# Fitting an Antibody to an Anti-Anti-Sigma Factor

This largely helical site on an anti-anti-sigma factor from Streptomycetaceae poses a mixed chemical problem: it presents basic, acidic and hydrophobic side chains together. An antibody covering it displaces water from all of them, which is generally favorable for nonpolar groups but costly for polar groups left without partners.

Target sequence: MPTPNADRPLRITTLTTPTPARVLHLAGEADYTSHHQLRMALAAALHDRPPLLVLDLSDLEFCDSTFLAELFRARSKAPGVPLVLATPGPQVRRLLDITGADQILTVTDSVPAAIEHHVMHIPEQHKHSTGDQLEP

Starting antibody Fv: VH: QVKLVESGGGVVQPGRSLRLSCEASGFTFSVFQMHWVRQAPGKGLEWVAVISEFTGKKYYADSVKGRFTISRDNSKNTVFMQMDSLRAEDTAVYYCHRGPIVPELTPAYWGQGTLVTVSS VL: DIQMTQSPSTLSASVGDRVTITCRASQSVDDYLAWYQQKAGKAPKLLIYKASSLQSGVPSRFSGSGSETDFTLTISSLQPDDVATYYCQQNDYYPLTFGQGTKVEIK

The two are predicted to dock like this:
């Protein structure tokens, strides 16, 4: 009767990086029981409108449709902030593929690749204005 | 083309049971949350139950909790609702409803409904 | 549980009139609010998702606004095809809940 994944709650941590990118590490399961937690974390991460938000999904074991709904809502509420998904596992990648979300959201194989992808797509004039401050 | 086809409705006496089925086609059933929503004759819409796509977690409206059981069989692209201890107030059209994931890409869909009448 | 209260219950208006239907949630539902149109004998049809986003294929005379607890569906110029019952629905918390409905009629 118990589900095999009932005891793996979503855990979200902010990773310190040497770049102005905001990086959130997600672990465990992202489903209906955690979507308000996720919404609050995304809102906090986007509050000061960082030049890039990266979600490190390397330890995210499962997600369902509510995870995607929260990502798209966060993206629409902060449209000037790129949102990149790094290192999704097989289950997460399958959901992105089936829904077509990977045609809208940028997916990379690593956090460094997400940061590199963003730098390559910044117009040359704007590169000088974004790199000065990383501190919490 | 997305299709949801409900079946299993009928006329039953109070205290009896019915089992509703909803067969899905035209989309990848296994990744969608599936819902039942009902509408009593001449009344508004009432959400009844949901079953999650991966974990099988289930949630119910208080009015049916303990009497109705939602389930799914992904190999048959089918969602079910076992309705036990039926009461007159359960008389309604029961809609199968595919919840949205990304509304712009995978919007909500509704079946045609199946009528359940509970009367003596 | 989140109660959704619609107003008015019934509305009669002339073709071309601006029609406004309101929906109040008993607690915040952020923008997790949908509007449905239901014509007699048919399943509900989605009009608005995320409080204000127009579903593909829905005429631009329909619009939604609001957030948190207070939401509005507007029909800028009522047409005969808009005779229906309209429902708001929150999908932020289970149990999902609908407003009681607003029946829109032509005078």
């Amino acid at each position: 009767m118990p589900t095999p994944n009932a005891d793996r709650p979503l855990r979200i941590t902010t990773l310190t990086t040497p770049t102005p990118a905001r990086v959130l590490h997600l672990a465990g399961e992202a489903d209906y029981t955690s979507h308000h937690q996720l919404r609050m974390a995304l809102a906090a991460a986007l509050h000061d409108r960082p030049p890039l938000l990266v979600l490190d999904l390397s330890d995210l074991e499962f997600c369902d449709s509510t995870f995607l709904a929260e990502l798209f809502r966060a993206r629409s509420k902060a449209p000037g902030v790129p949102l990149v998904l790094a290192t999704p596992g097989p289950q997460v990648r399958r959901l992105l593929d089936i829904t077509g979300a990977d045609q809208i959201l940028t997916v990379t194989d690593s956090v460094p690749a997400a940061i590199e992808h963003h730098v390559m797509h910044i117009p040359e004039q704007h590169k000088h204005s974004t790199g000065d401050q990383l501190e919490p | 083309q997305v299709k949801l086809v409900e079946s299993g409705g009928g006329v039953v006496q109070p205290g009896r049971s019915l089992r509703l089925s909803c067969e899905a086609s035209g989309f990848t059933f296994s990744v969608f949350q599936m819902h039942w929503v009902r509408q009593a004759p001449g009344k508004g819409l009432e959400w009844v139950a949901v079953i999650s796509e991966f974990t099988g977690k289930k949630y119910y409206a208080d009015s049916v909790k303990g009497r109705f059981t939602i389930s799914r069989d992904n190999s048959k692209n089918t969602v079910f609702m076992q309705m036990d201890s039926l009461r007159a107030e359960d008389t309604a059209v029961y809609y199968c409803h595919r919840g949205p994931i990304v509304p712009e890409l995978t919007p909500a869909y509704w079946g045609q409904g199946t009528l359940v009448t509970v009367s003596s | 549980d989140i109660q959704m209260t619609q107003s008015p219950s019934t509305l009669s208006a002339s073709v071309g009139d601006r029609v406004t239907i309101t929906c109040r949630a008993s607690q915040s539902v952020d923008d997790y609010l949908a509007w449905y149109q239901q014509k007699a004998g048919k399943a509900p049809k989605l009009l608005i998702y995320k409080a204000s986003s127009l579903q593909s294929g829905v005429p631009s005379r329909f619009s939604g606004s609001g957030s948190e607890t207070d939401f509005t569906l507007t029909i800028s110029s009522l047409q005969p095809d808009d005779v229906a019952t309209y429902y708001c629905q929150q999908n932020d918390y289970y149990p999902l809940t609908f407003g009681q409905g607003t029946k829109v009629e032509i005078k």

Numbering is sequential along each chain, and antibody residues are marked heavy or light. All structures and effects on binding described here come from computation, with no experiment behind them. Each variant is made from, and compared with, the best design so far, called the incumbent.

## 1. Light position 31

Problem: What does glutamine in place of light Asp31, in CDR-L1, do?

Solution: Predicted affinity decreases, and the starting design remains the incumbent. The aspartate forms a salt bridge with target Arg73, which a neutral amide cannot reproduce. Lost charge pairing is a plausible cause, although the variant cannot be placed reliably on the target.

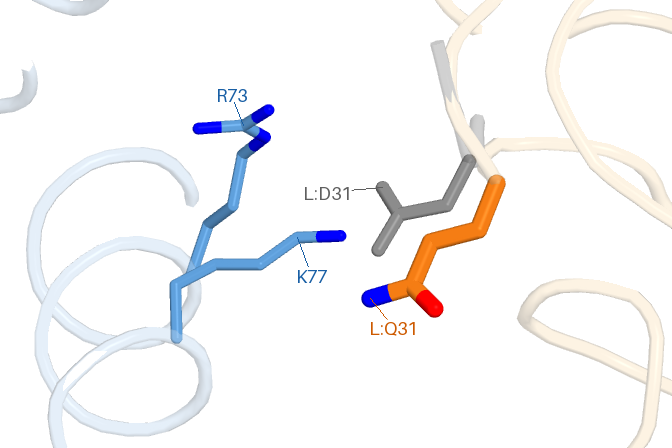
Glutamine (orange) in place of light Asp31 (gray) is shown with target Arg73 and Lys77 (blue). Each close-up shows one of several predicted models, with close polar atoms joined by dashes; only those that persist from model to model count as bonds in the text.

## 2. Heavy position 33 and light position 91

Problem: How does a variant fare with lysine in place of heavy Gln33 (CDR-H1) and tryptophan in place of light Asn91 (CDR-L3)?

Solution: It is a poorer predicted binder, so neither edit is kept. The glutamine only grazes target Asp64, Ser65 and Thr66, and the asparagine has no consistent target contact. Added charge or bulk may fit badly, but with paired edits and no dependable model, the cause stays open.

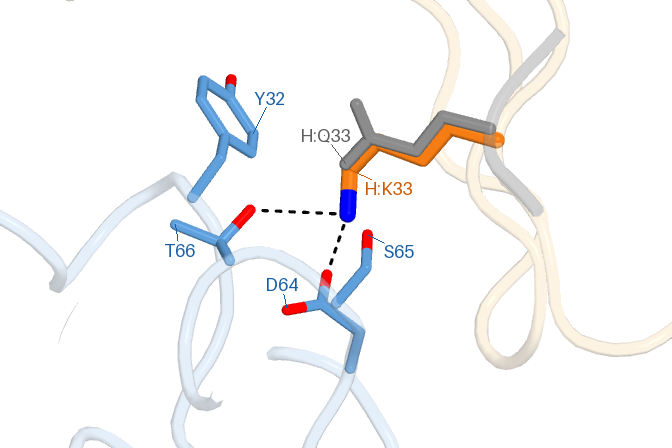
Lysine in place of heavy Gln33 appears with target Tyr32, Asp64, Ser65 and Thr66.

## 3. Heavy position 54

Problem: What follows from glutamine in place of heavy Phe54, in CDR-H2?

Solution: The edit is predicted to be tolerated, but the incumbent stays. The ring rests against target Cys63, Asp64 and Leu95, whereas glutamine lies against target Phe62. Heavy Glu53 also loses a hydrogen bond to target Ser65. The new contact may offset these losses, suggesting that the ring is replaceable.

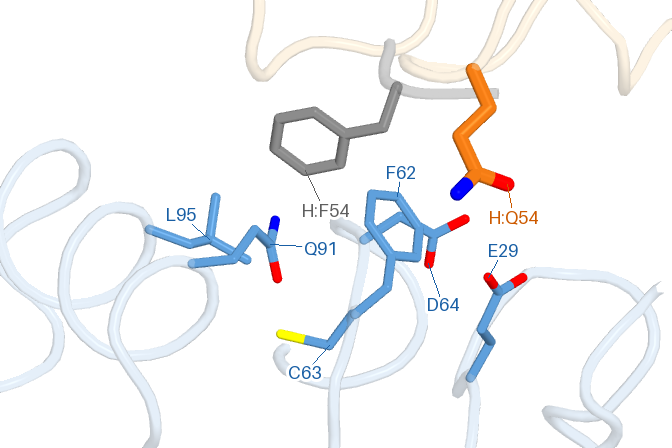
Glutamine in place of heavy Phe54 is shown with target Phe62, Cys63, Asp64 and Leu95.

## 4. Heavy positions 53 and 54

Problem: What happens in CDR-H2 with asparagine in place of heavy Glu53 and lysine in place of heavy Phe54?

Solution: The pair is predicted to impair binding and is dropped. Glu53 sits near the like-charged target Asp64, yet it hydrogen-bonds to both the side chain and backbone of target Ser65. Disturbing those bonds and the ring's packing may outweigh any relief from repulsion. No trustworthy arrangement emerges, and neither edit can be blamed alone.

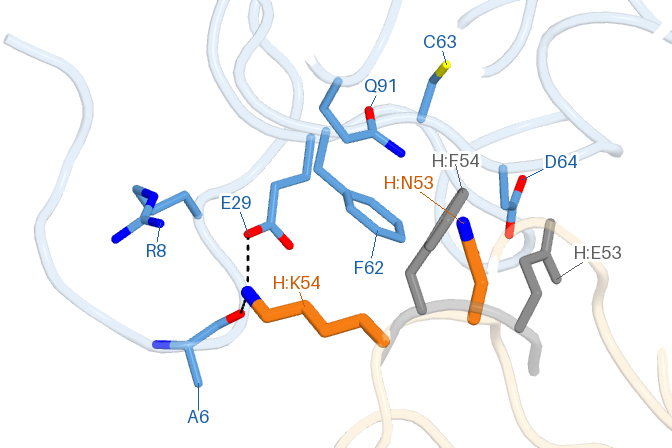
Asparagine and lysine in place of heavy Glu53 and Phe54 appear with target Phe62, Cys63 and Asp64.

## 5. Light positions 50 and 92

Problem: What results from histidine in place of light Lys50 (CDR-L2) and serine in place of light Asp92 (CDR-L3)?

Solution: The modelled interface improves, and this variant becomes the incumbent. Lysine merely brushes target Ser76, while histidine packs against target Arg73. Serine keeps the backbone hydrogen bond to target His35 but gives up aspartate's contacts with target His36 and Arg39.

Elsewhere, heavy Pro103 meets target Phe72, and heavy Glu104 gains a salt bridge with target Arg75. Heavy Glu53 stops packing against target Asp64, and light Asp30 loses its bridge to target Lys77. This comparison alone cannot divide the credit between the edits.

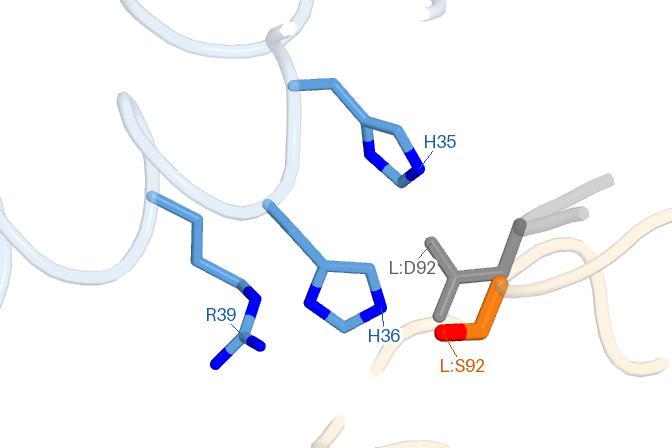
Serine in place of light Asp92 is shown with target His35, His36 and Arg39.

## 6. Light position 92

Problem: How does aspartate in place of light Ser92, a reversion in CDR-L3, compare?

Solution: Predicted affinity increases, giving a new incumbent. Aspartate recovers its packing and hydrogen bond with target His36 and its salt bridge with target Arg39. Light Asp30 gains a bridge to target Arg73 while losing its packing against Arg39.

Only light His50 now differs from the start, so the previous gain evidently comes from histidine, in spite of serine. A mostly neutral ring probably suits this basic patch better than a positive lysine does.

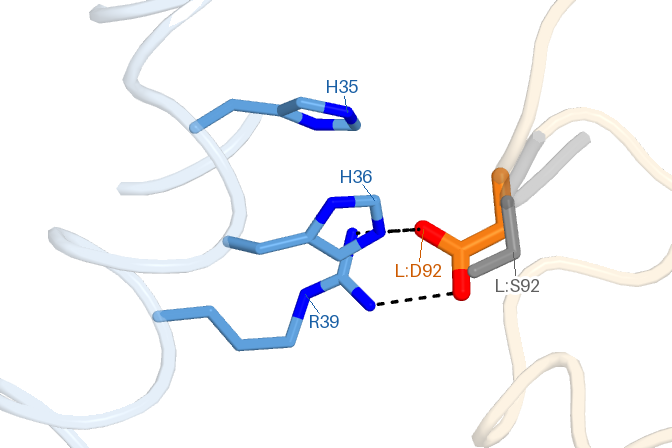
Aspartate in place of light Ser92 is shown with target His35, His36 and Arg39.

## 7. Heavy positions 102 and 105

Problem: What do tyrosine in place of heavy Val102 and glutamine in place of heavy Leu105 do in CDR-H3?

Solution: Together they are predicted to be damaging, and the incumbent stands. Tyrosine keeps valine's contact with target Phe72, reaches target Ala101 and Ile104, and hydrogen-bonds to the target backbone at Thr99 and Ala101. Glutamine retains leucine's contact with target Ile104 but loses Gly100. The added contacts do not explain the decline, though burying polar groups on a hydrophobic patch might.

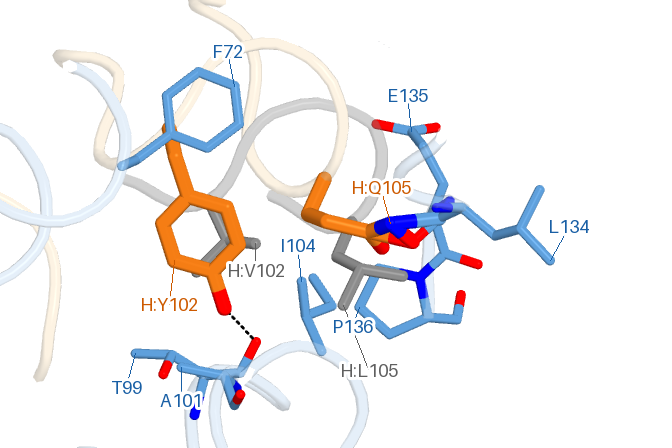
Tyrosine and glutamine in place of heavy Val102 and Leu105 appear with target Phe72, Thr99, Ala101 and Ile104.

## 8. Light position 94

Problem: What is the effect of leucine in place of light Tyr94, in CDR-L3?

Solution: The modelled interface deteriorates, so tyrosine stays. Both side chains lie against target Tyr32, but the backbone hydrogen bond to that residue disappears with leucine. Heavy Gln33 also loses a hydrogen bond to target Thr66, while the light Asp92 backbone gains one to target His36. The aromatic ring may help position the loop.

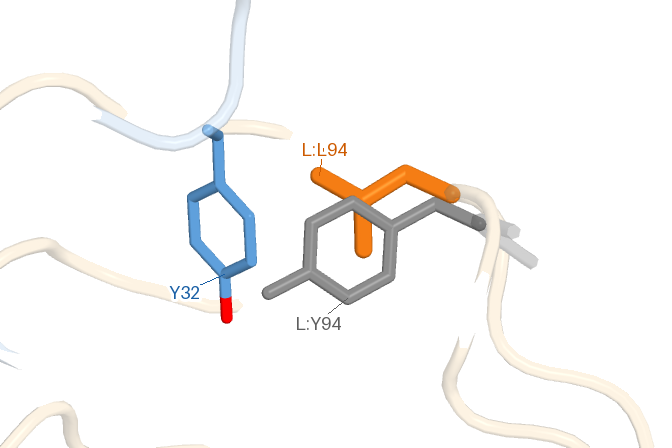
Leucine in place of light Tyr94 is shown with target Tyr32.

## 9. Heavy position 105

Problem: How does isoleucine in place of heavy Leu105, in CDR-H3, fare?

Solution: Predicted affinity is essentially unchanged, and leucine is retained. Isoleucine preserves the packing against target Gly100 and Ile104 and also reaches target Gln103. Either branched hydrocarbon seems to cover this surface adequately.

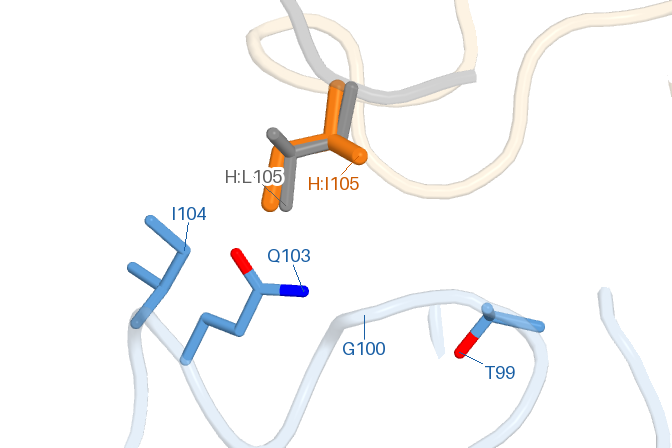
Isoleucine in place of heavy Leu105 appears with target Gly100, Gln103 and Ile104.

## 10. Heavy position 103

Problem: What follows from phenylalanine in place of heavy Pro103, in CDR-H3?

Solution: This variant is a poorer predicted binder and is set aside. In the incumbent, proline only skims target Phe72, and phenylalanine finds no lasting target contact. The hydrogen bond from heavy Gln33 to target Thr66 is also lost. Direct contacts explain little here; proline may matter because it restricts the loop's shape.

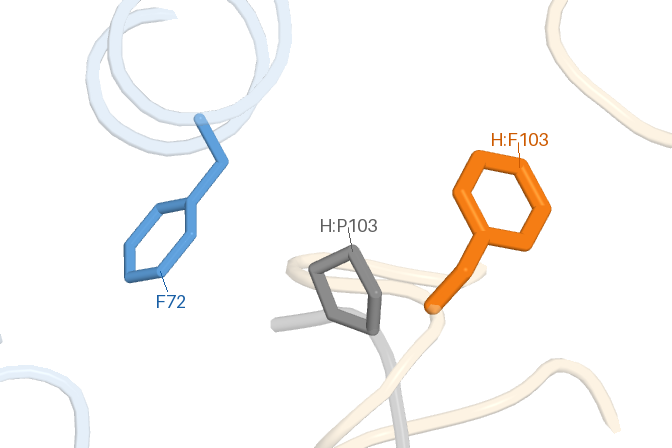
Phenylalanine in place of heavy Pro103 is shown with target Phe72.

## 11. Light position 94

Problem: What does alanine in place of light Tyr94, in CDR-L3, do?

Solution: Predicted affinity decreases sharply, and the incumbent holds. Alanine hardly reaches target Tyr32, losing both the packing and the backbone hydrogen bond. Leucine keeps the packing and suffers less, which suggests that side-chain coverage of this target ring matters.

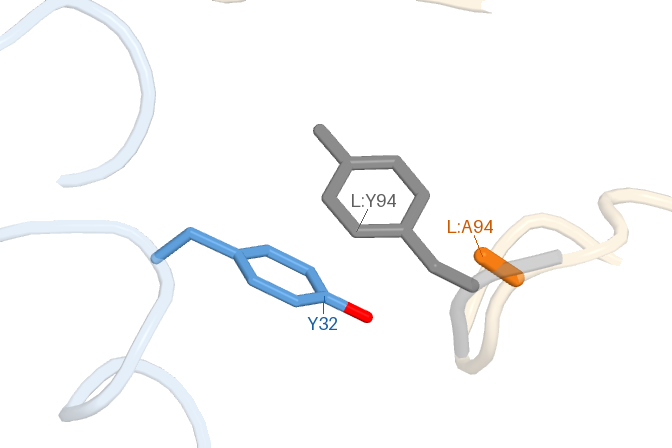
Alanine in place of light Tyr94 appears with target Tyr32.

## 12. Light position 32

Problem: How does tryptophan in place of light Tyr32, in CDR-L1, compare?

Solution: The modelled interface is about as good as before, and the edit is not carried forward. Both rings pack against target Arg39, Glu70 and Arg73. Tryptophan adds target Ala69 but lacks tyrosine's hydrogen bond to Glu70, so broader packing may balance the missing bond.

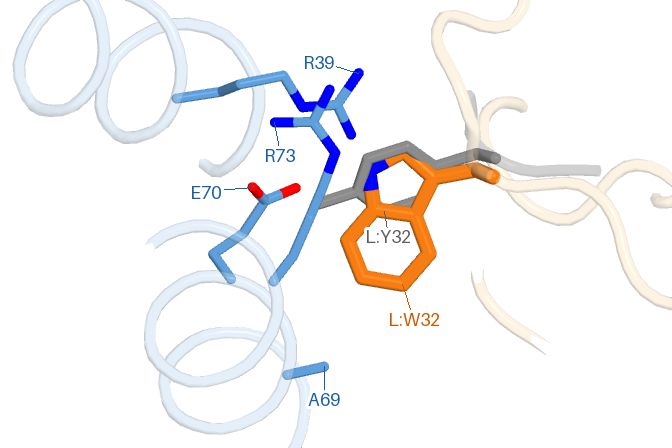
Tryptophan in place of light Tyr32 is shown with target Arg39, Ala69, Glu70 and Arg73.

## 13. Light position 31

Problem: What results from serine in place of light Asp31, in CDR-L1?

Solution: The edit is predicted to impair binding severely and is discarded. The incumbent's aspartate forms salt bridges with target Arg73 and Lys77, while the serine variant yields no reliable placement. Since glutamine also fares poorly here, negative charge is the likely requirement.

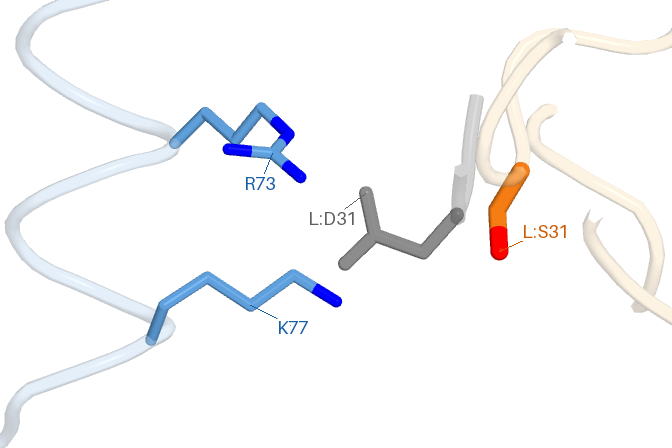
Serine in place of light Asp31 appears with target Arg73 and Lys77.

## 14. Heavy position 52

Problem: What is the effect of arginine in place of heavy Ser52, in CDR-H2?

Solution: It is predicted to be advantageous, and the variant becomes the incumbent. Serine has no persistent target contact, whereas arginine forms a salt bridge with target Asp64 and hydrogen-bonds to target Ser65 and Thr66. Light Asp30 also regains its packing against target Arg39.

Arginine's reach and charge apparently outweigh the losses: the hydrogen bond from heavy Gln33 to target Thr66, the packing of heavy Thr55 against target Phe62, and the bridge from heavy Lys57 to target Asp31.

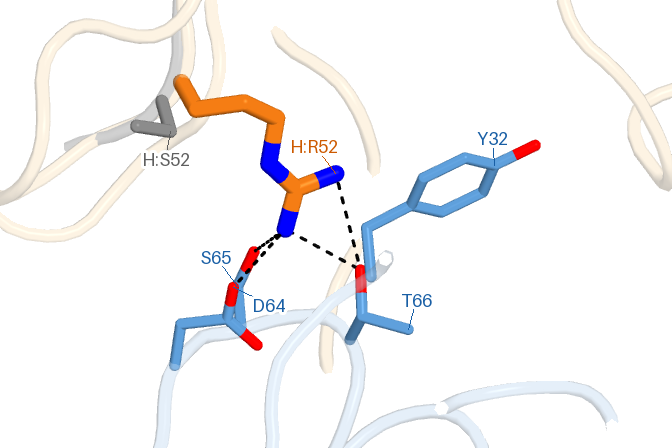
Arginine in place of heavy Ser52 is shown with target Tyr32, Asp64, Ser65 and Thr66.

## What this target wants from a binder

The best design carries histidine in place of light Lys50 and arginine in place of heavy Ser52. It is a far better predicted binder than the start, and its interface is modelled with confidence.

Final sequence: VH: QVKLVESGGGVVQPGRSLRLSCEASGFTFSVFQMHWVRQAPGKGLEWVAVIREFTGKKYYADSVKGRFTISRDNSKNTVFMQMDSLRAEDTAVYYCHRGPIVPELTPAYWGQGTLVTVSS VL: DIQMTQSPSTLSASVGDRVTITCRASQSVDDYLAWYQQKAGKAPKLLIYHASSLQSGVPSRFSGSGSETDFTLTISSLQPDDVATYYCQQNDYYPLTFGQGTKVEIK

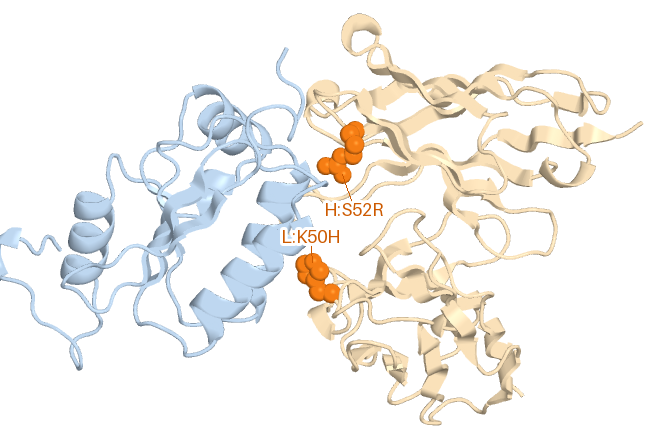
The final complex shows the target in pale blue, the antibody in pale orange and the changed side chains as orange spheres.

On the light chain, the predictions favor aspartates at 31 and 92 facing target Arg39, Arg73 and Lys77, with histidine preferred to lysine at 50. They also favor tyrosine at 94 against target Tyr32, and accept either tyrosine or tryptophan at light 32.

On the heavy chain, they favor arginine at 52 reaching target Asp64, beside Glu53 bonding to target Ser65. Heavy Ile101, Val102 and either leucine or isoleucine at 105 cover the hydrophobic surface, with Pro103 perhaps shaping the loop. Heavy 54 accepts phenylalanine or glutamine.

The predictions argue most strongly against serine at light 31 and alanine at light 94. They also disfavor phenylalanine at heavy 103 and the more polar pair tried at heavy 102 and 105, despite that pair's extra contacts.